The target is profilin, an actin-binding protein, from Diphyllobothriidae: MSWDDTLKSMTNYNGVTSGCIAGLDGSIWASTADFKPTADEIKKIVNCAQKGTNEGLNVGGKSMRCIRSGDNNVSALGTTHAMDVALTNKAVVIAANNAPSNAPGVNRLLCVASAAIASYLSKAGY

The starting design is a 68-residue minibinder: MSKEDIEYIKEEKRLLKRIKELAPEAPKEYKDALKKMDAPKERAKFLRIILGLVLDDIEAAEKKLNNN

A model of the two together, with the target as the first chain:
């Protein structure tokens, strides 16, 4: 199964409009066209997930604040996007919504998606 | 089954009960993800995150009511 197939599987989850699967080093393995973080943006997200920092996050200029961070997870919310992140041993799994004002409580749905895909990747050795 | 796994299973049960009490409307969302998670530690961690997001939503709603 390709990284694009894994990304498509994640975007089929309720509430997910966008997303990215990347390496911990910031290399993008797959992303939706509207959600292309830079390597530095991914590295900051990884640091936030690992250390639980309380700094603002950006993806392609879309700013978001951390709602929850740490233990290899981030939930973040901004005016234009929301995202939930799960880290595995090798991967960064980001489930996102590009219209959070239309989807109250969307971070719970995004968390469901990112956690499910991260669990799948971990079983596969990632 | 290890002693650690037993403790995570107990935690999972407590978290599920608490989430149902606070947010009964969304059990289907997290149950499908739980089915994919084989390890008790993984399920407990996921439910801790879900409970945290539920509590954040409640706090935000209470803050709105107190400001009105």
């Amino acid at each position: 199964m390709s990284w694009d197939d894994t990304l498509k599987s994640m975007t089929n989850y309720n509430g997910v409009t966008s997303g990215c699967i990347a390496g911990l080093d910031g290399s993008i393995w797959a992303s939706t066209a509207d959600f292309k973080p830079t390597a530095d943006e991914i590295k900051k997200i990884v640091n936030c997930a690992q250390k639980g920092t309380n700094e603002g996050l950006n993806v392609g200029g879309k700013s978001m604040r951390c709602i929850r961070s740490g233990d290899n997870n981030v939930s973040a919310l901004g005016t234009t996007h929301a995202m939930d992140v799960a880290l595995t041993n090798k991967a960064v799994v980001i489930a996102a919504n590009n219209a959070p004002s239309n989807a109250p409580g969307v971070n719970r749905l995004l968390c469901v998606a990112s956690a499910a895909i991260a669990s799948y990747l971990s079983k596969a050795g990632y | 089954m290890s002693k650690e796994d037993i403790e995570y299973i107990k935690e999972e049960k407590r978290l599920l009960k608490r989430i149902k009490e606070l947010a009964p409307e969304a059990p289907k969302e997290y149950k499908d993800a739980l089915k994919k998670m084989d390890a008790p530690k993984e399920r407990a961690k996921f439910l801790r995150i879900i409970l945290g997001l539920v509590l954040d939503d409640i706090e935000a709603a209470e803050k709105k009511l107190n400001n009105n």

The site combines a helical face of the target, running from N107 to K123, with neighboring strands and loops. Nonpolar C111, V112 and A115 lie in the middle, with charged R68, D71, R108 and K123 around them. The binder meets this surface with its second and third helices and adjoining loops. Every structure and binding effect described here is computed, not measured.

Binder Y30, in the second helix, only grazes target V112. What's the predicted binding verdict on Y30W? Strongly unfavorable: much weaker binding. Tryptophan rests more fully against V112, so the contacts don't explain the drop, though its larger ring may be hard to accommodate.

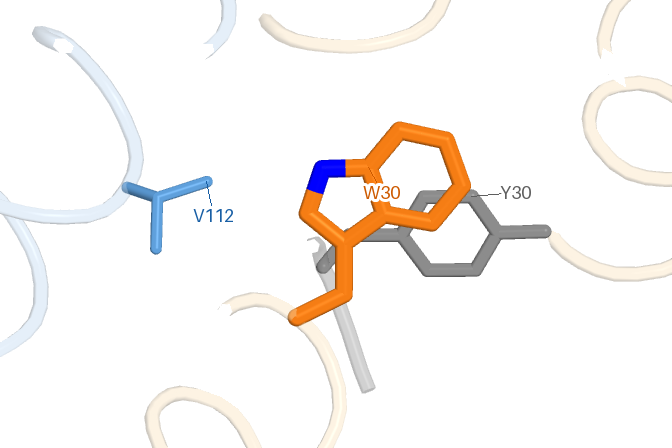
Y30W beside target V112, with the old side chain in gray, the new one in orange and target residues in blue. Here and below, any dashes link polar atoms that lie close in one sampled model; only those that persist from model to model count as bonds in the text.

Binder G52, in the third helix, has only slight contact with target R68. Which direction does predicted binding move with G52L? Nowhere; it stays about flat. Leucine lies against R68, but covering part of a flexible, charged side chain probably earns little.

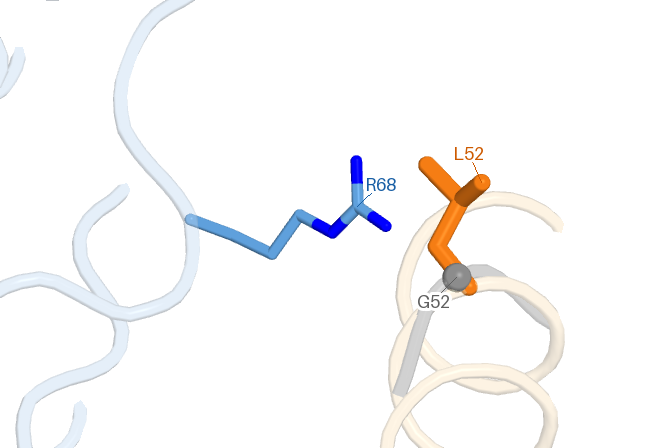
G52L beside target R68.

Binder L53, also in the third helix, sits against target R68, N107 and R108. How does L53M change binding? It is predicted to erode it. Methionine keeps N107 and R108 but trades R68 for C111. The branched, less flexible leucine may fit this space better.

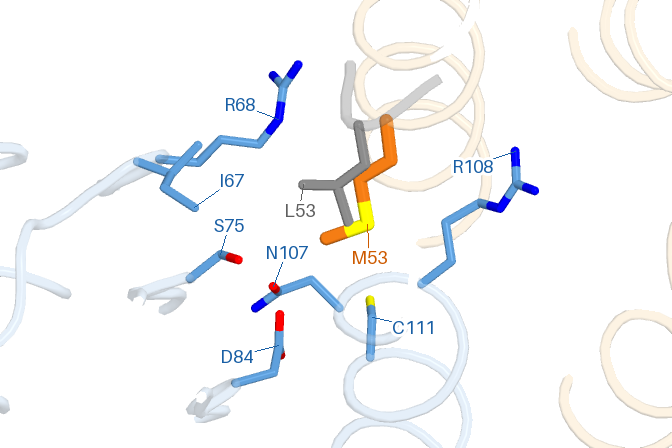
L53M with target R68, N107, R108 and C111.

Binder I49, one turn earlier, touches target N73 and C111. Is the I49R variant predicted to be the better binder? Yes, and it becomes the best design so far. Arginine keeps those contacts, hydrogen-bonds to target S75 and forms a salt bridge with target D84, while binder K45 gains a hydrogen bond to N73. Its long stem seems to replace isoleucine's nonpolar surface as its charged tip reaches polar partners on the strands.

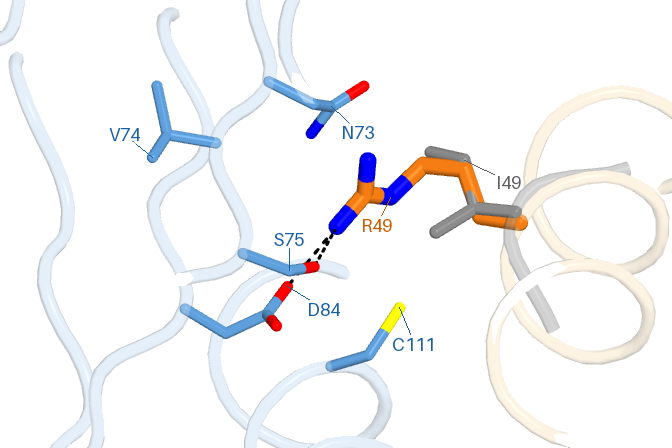
I49R with target N73, S75, D84 and C111.

Binder R49 now engages target N73, S75, D84 and C111. If R49V were made, would binding suffer? Yes, it is predicted to suffer badly. Valine retains only C111, and binder K45 loses its bond to N73. A short, nonpolar side chain can neither reach nor bond with the polar groups, which likely accounts for the loss.

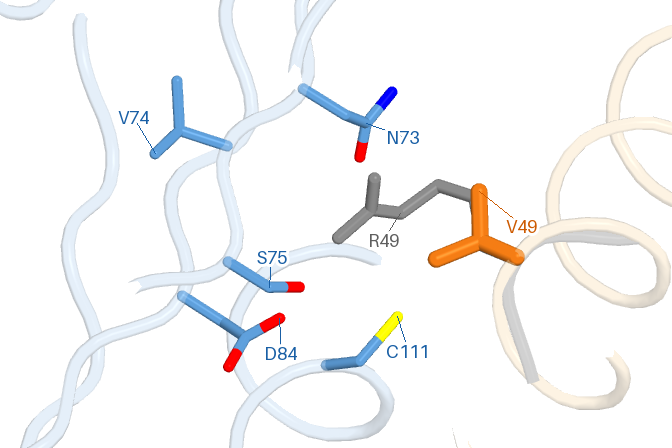
R49V with target N73, S75, D84 and C111.

Is R49H, which replaces the same arginine and its link to target D84, an improvement over the best design so far? No, it's a predicted step backward. Histidine hydrogen-bonds to target S75 and D84 and touches C111, but both it and binder K45 lack their position's earlier link to target N73. A shorter, mostly neutral ring appears to be an incomplete substitute for arginine.

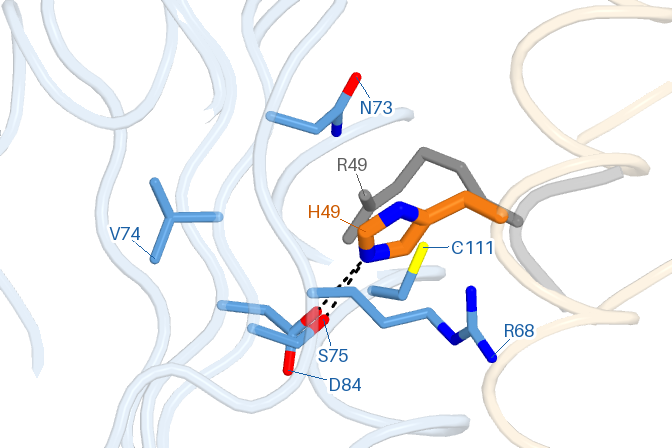
R49H with target N73, S75, D84 and C111.

What's the verdict on R49Y, another swap of the arginine that spans target N73, S75, D84 and C111? Unfavorable: weaker predicted binding. Tyrosine lies against target R68, N73 and C111 and hydrogen-bonds to D84 and the backbone of V74 and S75. Binder L53 also shifts from target N107 to R68. These plentiful contacts include no salt bridge, suggesting that charge matters along with reach, so R49 stays.

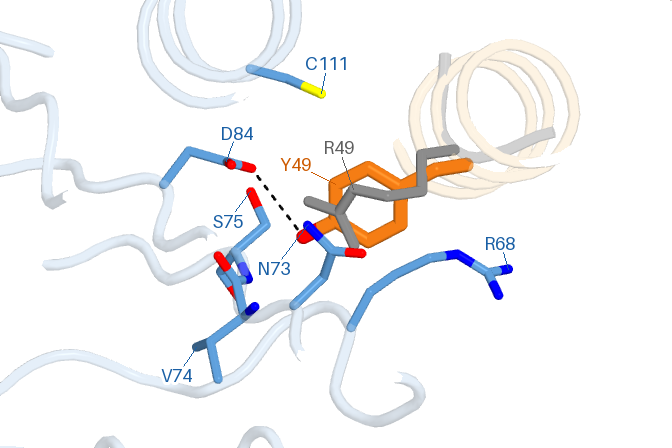
R49Y with target R68, N73, V74, S75, D84 and C111.

Binder D57, late in the third helix, forms a salt bridge with target R108. Which way does predicted binding move with D57E? It stays roughly level. Glutamate preserves the bridge and also leans against R108, so either acid seems to serve.

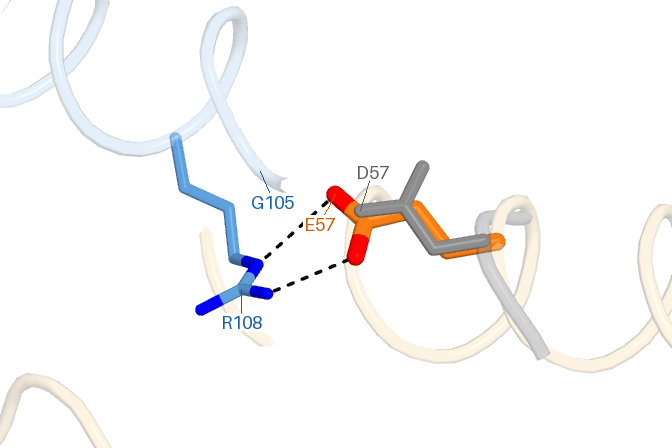
D57E with target G105 and R108.

In the best design so far, binder Y30 rests against target V112. What does Y30D do to binding? It weakens it, by prediction. Aspartate leaves V112 for a salt bridge with target R108, which binder P27 now touches too. However, binder L53 and D57 lose R108, and binder K36 loses its backbone bond to target S119. The new acid may draw R108 away from its existing partners.

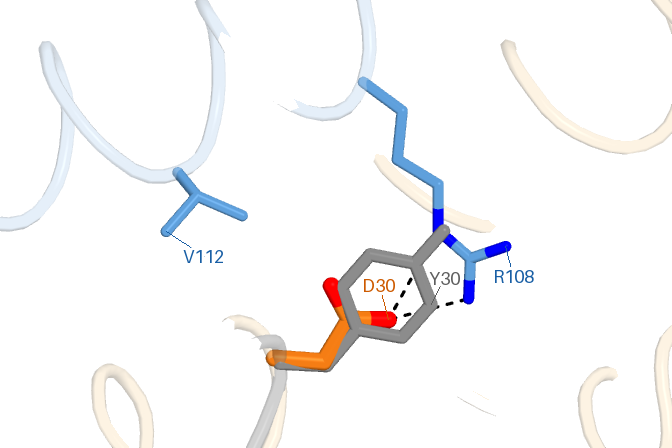
Y30D with target R108 and V112.

Binder K45, in the third helix, touches target D71, bonds with its backbone and its charged side chain, and hydrogen-bonds to target N73. Is K45E predicted to be the better binder? No, it is predicted comparable. Glutamate makes no lasting target contact, and binder R49 loses target S75, D84 and C111. The contacts don't explain why this costs so little, which is reason for caution about crediting any single bond.

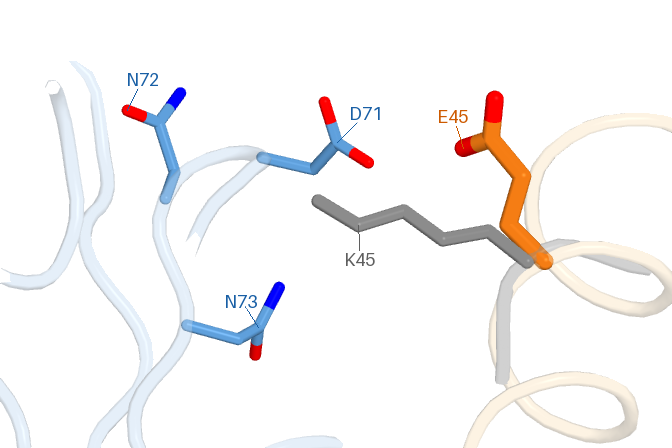
K45E with target D71, N72 and N73.

Binder A33, in the second helix, just brushes target V112. Would binding suffer with A33W? No, it is expected to hold steady. Tryptophan covers target V112, A115, A116 and S119, and binder A26 and E29 pick up target R108. Meanwhile, binder E29 loses target N14, Y30 loses V112, and K36 loses its backbone bond to S119. The gains and losses plausibly cancel.

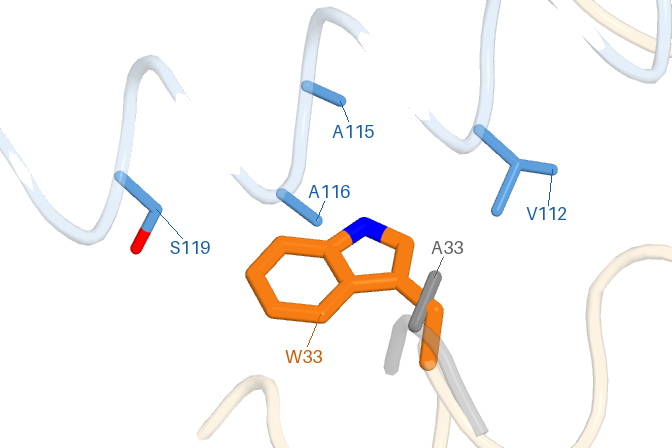
A33W with target V112, A115, A116 and S119.

Binder K36, in the same helix, hydrogen-bonds to target Y13 and has backbone bonds with target S119 and K123. Is K36R an improvement over the best design so far? No, it's predicted to be on par. Arginine preserves these bonds and adds contact with target A116, while binder R49 slips off target C111. Exchanging one long, positive side chain for another seems to matter little in this setting.

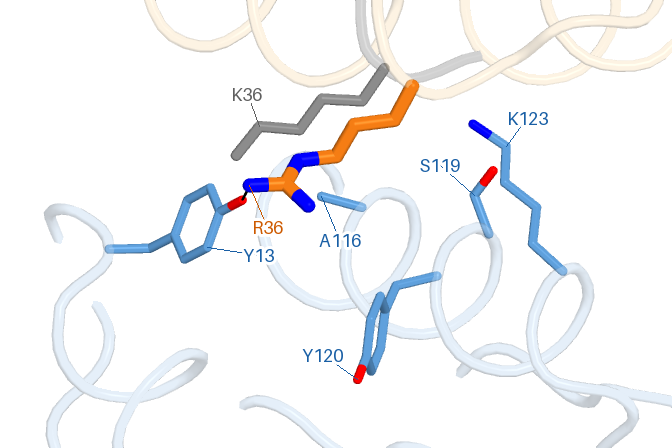
K36R with target Y13, A116, S119 and K123.

Binder A26, in the loop before the second helix, makes no consistent contact with the target. What's the binding verdict on A26F? Favorable: stronger predicted binding, so it joins I49R in the best design so far. Phenylalanine settles against target G105 and L109, and binder E25 now lies against target R108. Glycine has no side chain, which probably leaves room for the ring to bury nonpolar surface beside the leucine.

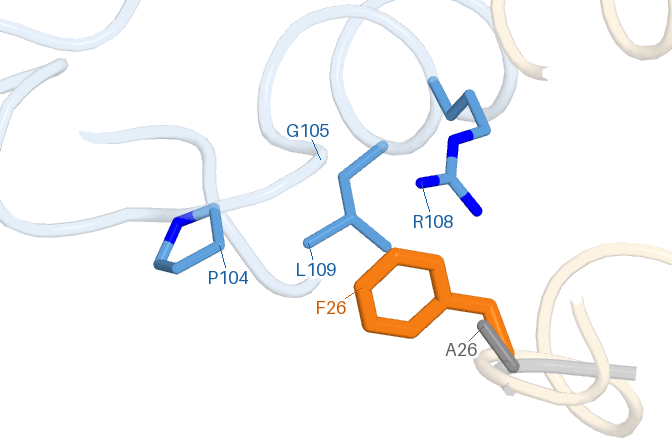
A26F with target G105, R108 and L109.

With F26 in place, binder K36 meets target S119 and K123 through backbone bonds. Which direction does predicted binding move with K36R now? Downward. Arginine bonds to target Y13 and keeps K123, but not S119. Binder D56 gains contact with target I67, while E25 stops lying against target R108 and K45 loses its salt bridge to target D71. The same swap made little difference earlier, so its effect appears to depend on the surrounding design.

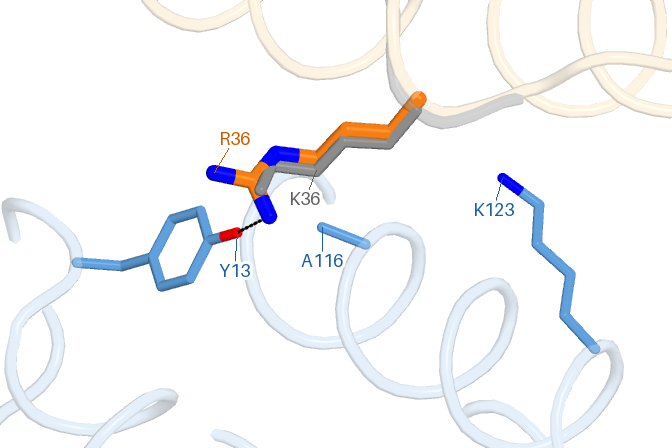
K36R with target Y13, A116 and K123.

Binder Y30 still rests against target V112. How does Y30Q change binding? It is predicted to reduce it. Glutamine only skims V112, and binder F26 takes over E25's close contact with target R108. Taken with the tryptophan and aspartate results, this suggests that tyrosine offers a suitable amount of nonpolar surface without excess bulk.

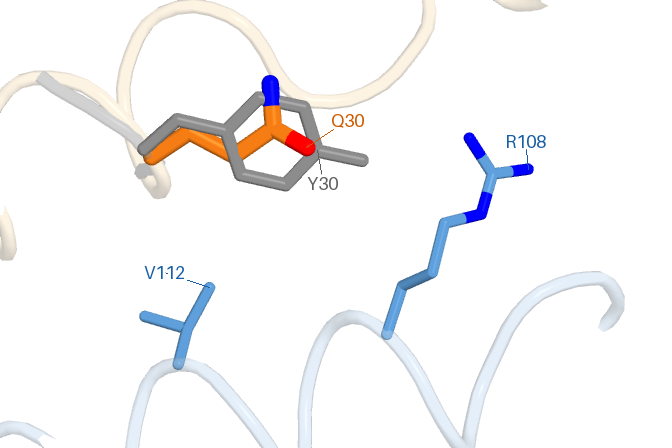
Y30Q with target R108 and V112.

Binder F46, in the third helix, covers target C111, V112 and A115. Is F46M predicted to bind better? No, about the same. Methionine keeps V112 and A115 but gives up C111. Among other shifts, binder M37 and E42 settle against target S119, while binder E29 leaves V112 and K36 loses its bond to S119. Another large, nonpolar side chain can apparently fill this role.

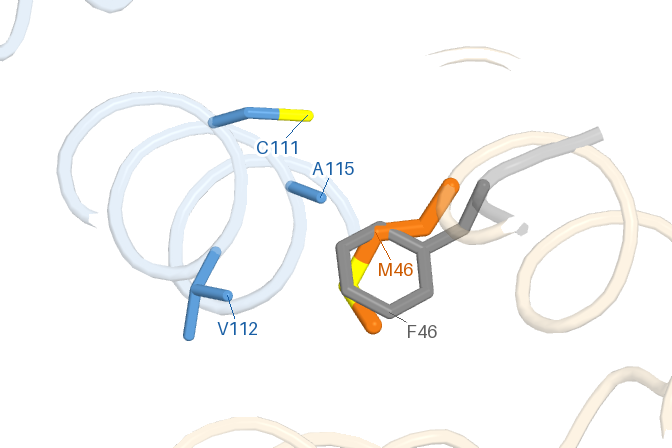
F46M with target C111, V112 and A115.

Binder E25, in the loop beside F26, lies along target R108 and forms a salt bridge with it. If E25Q were made, would binding suffer? No, it is predicted to hold steady. Glutamine, equally long but neutral, hydrogen-bonds to R108, so the charge seems dispensable.

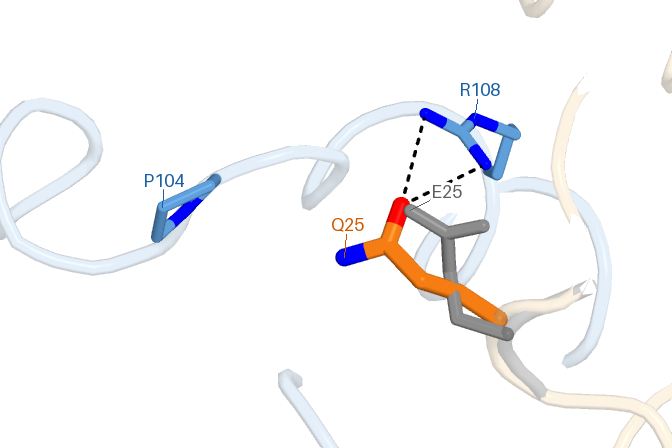
E25Q with target P104 and R108.

Is E25D, which shortens that same partner of target R108, an improvement over the best design so far? No, it's a step backward in predicted binding. Aspartate keeps the charge but has no stable hold on the target. Together with the glutamine result, this suggests that reach matters more than charge here.

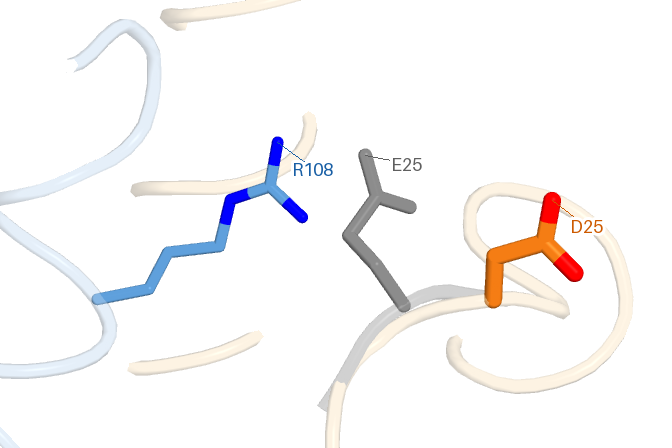
E25D with target R108.

The best design overall carries A26F+I49R. It is predicted to bind far better than the start, and its interface is modelled with confidence: MSKEDIEYIKEEKRLLKRIKELAPEFPKEYKDALKKMDAPKERAKFLRRILGLVLDDIEAAEKKLNNN

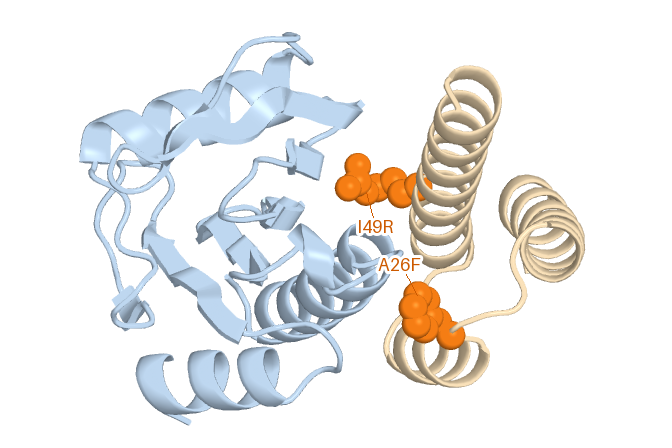
The final complex, with the target in pale blue, the binder in pale orange and the side chains that differ from the start as orange spheres.

The predictions favor a binder that covers this target's nonpolar center and reaches the polar groups around it. Target C111, V112 and A115 suit a large, nonpolar side chain at binder position 46, either phenylalanine or methionine, flanked by tyrosine at 30 and leucine at 53. Phenylalanine at 26 extends this cover to target G105 and L109. At 49, the preference is for the length and positive charge of arginine, directed toward target S75 and D84. Target R108 suits an acid of either length at binder 57, and glutamate or glutamine at 25. Lysine is the safer choice at 36.

The predictions argue against short or neutral side chains at binder 49, aspartate at 25, methionine at 53, and tryptophan, aspartate or glutamine at 30. Added bulk at 33 or 52 brings no clear computed benefit, so a new contact is best judged together with whatever it displaces.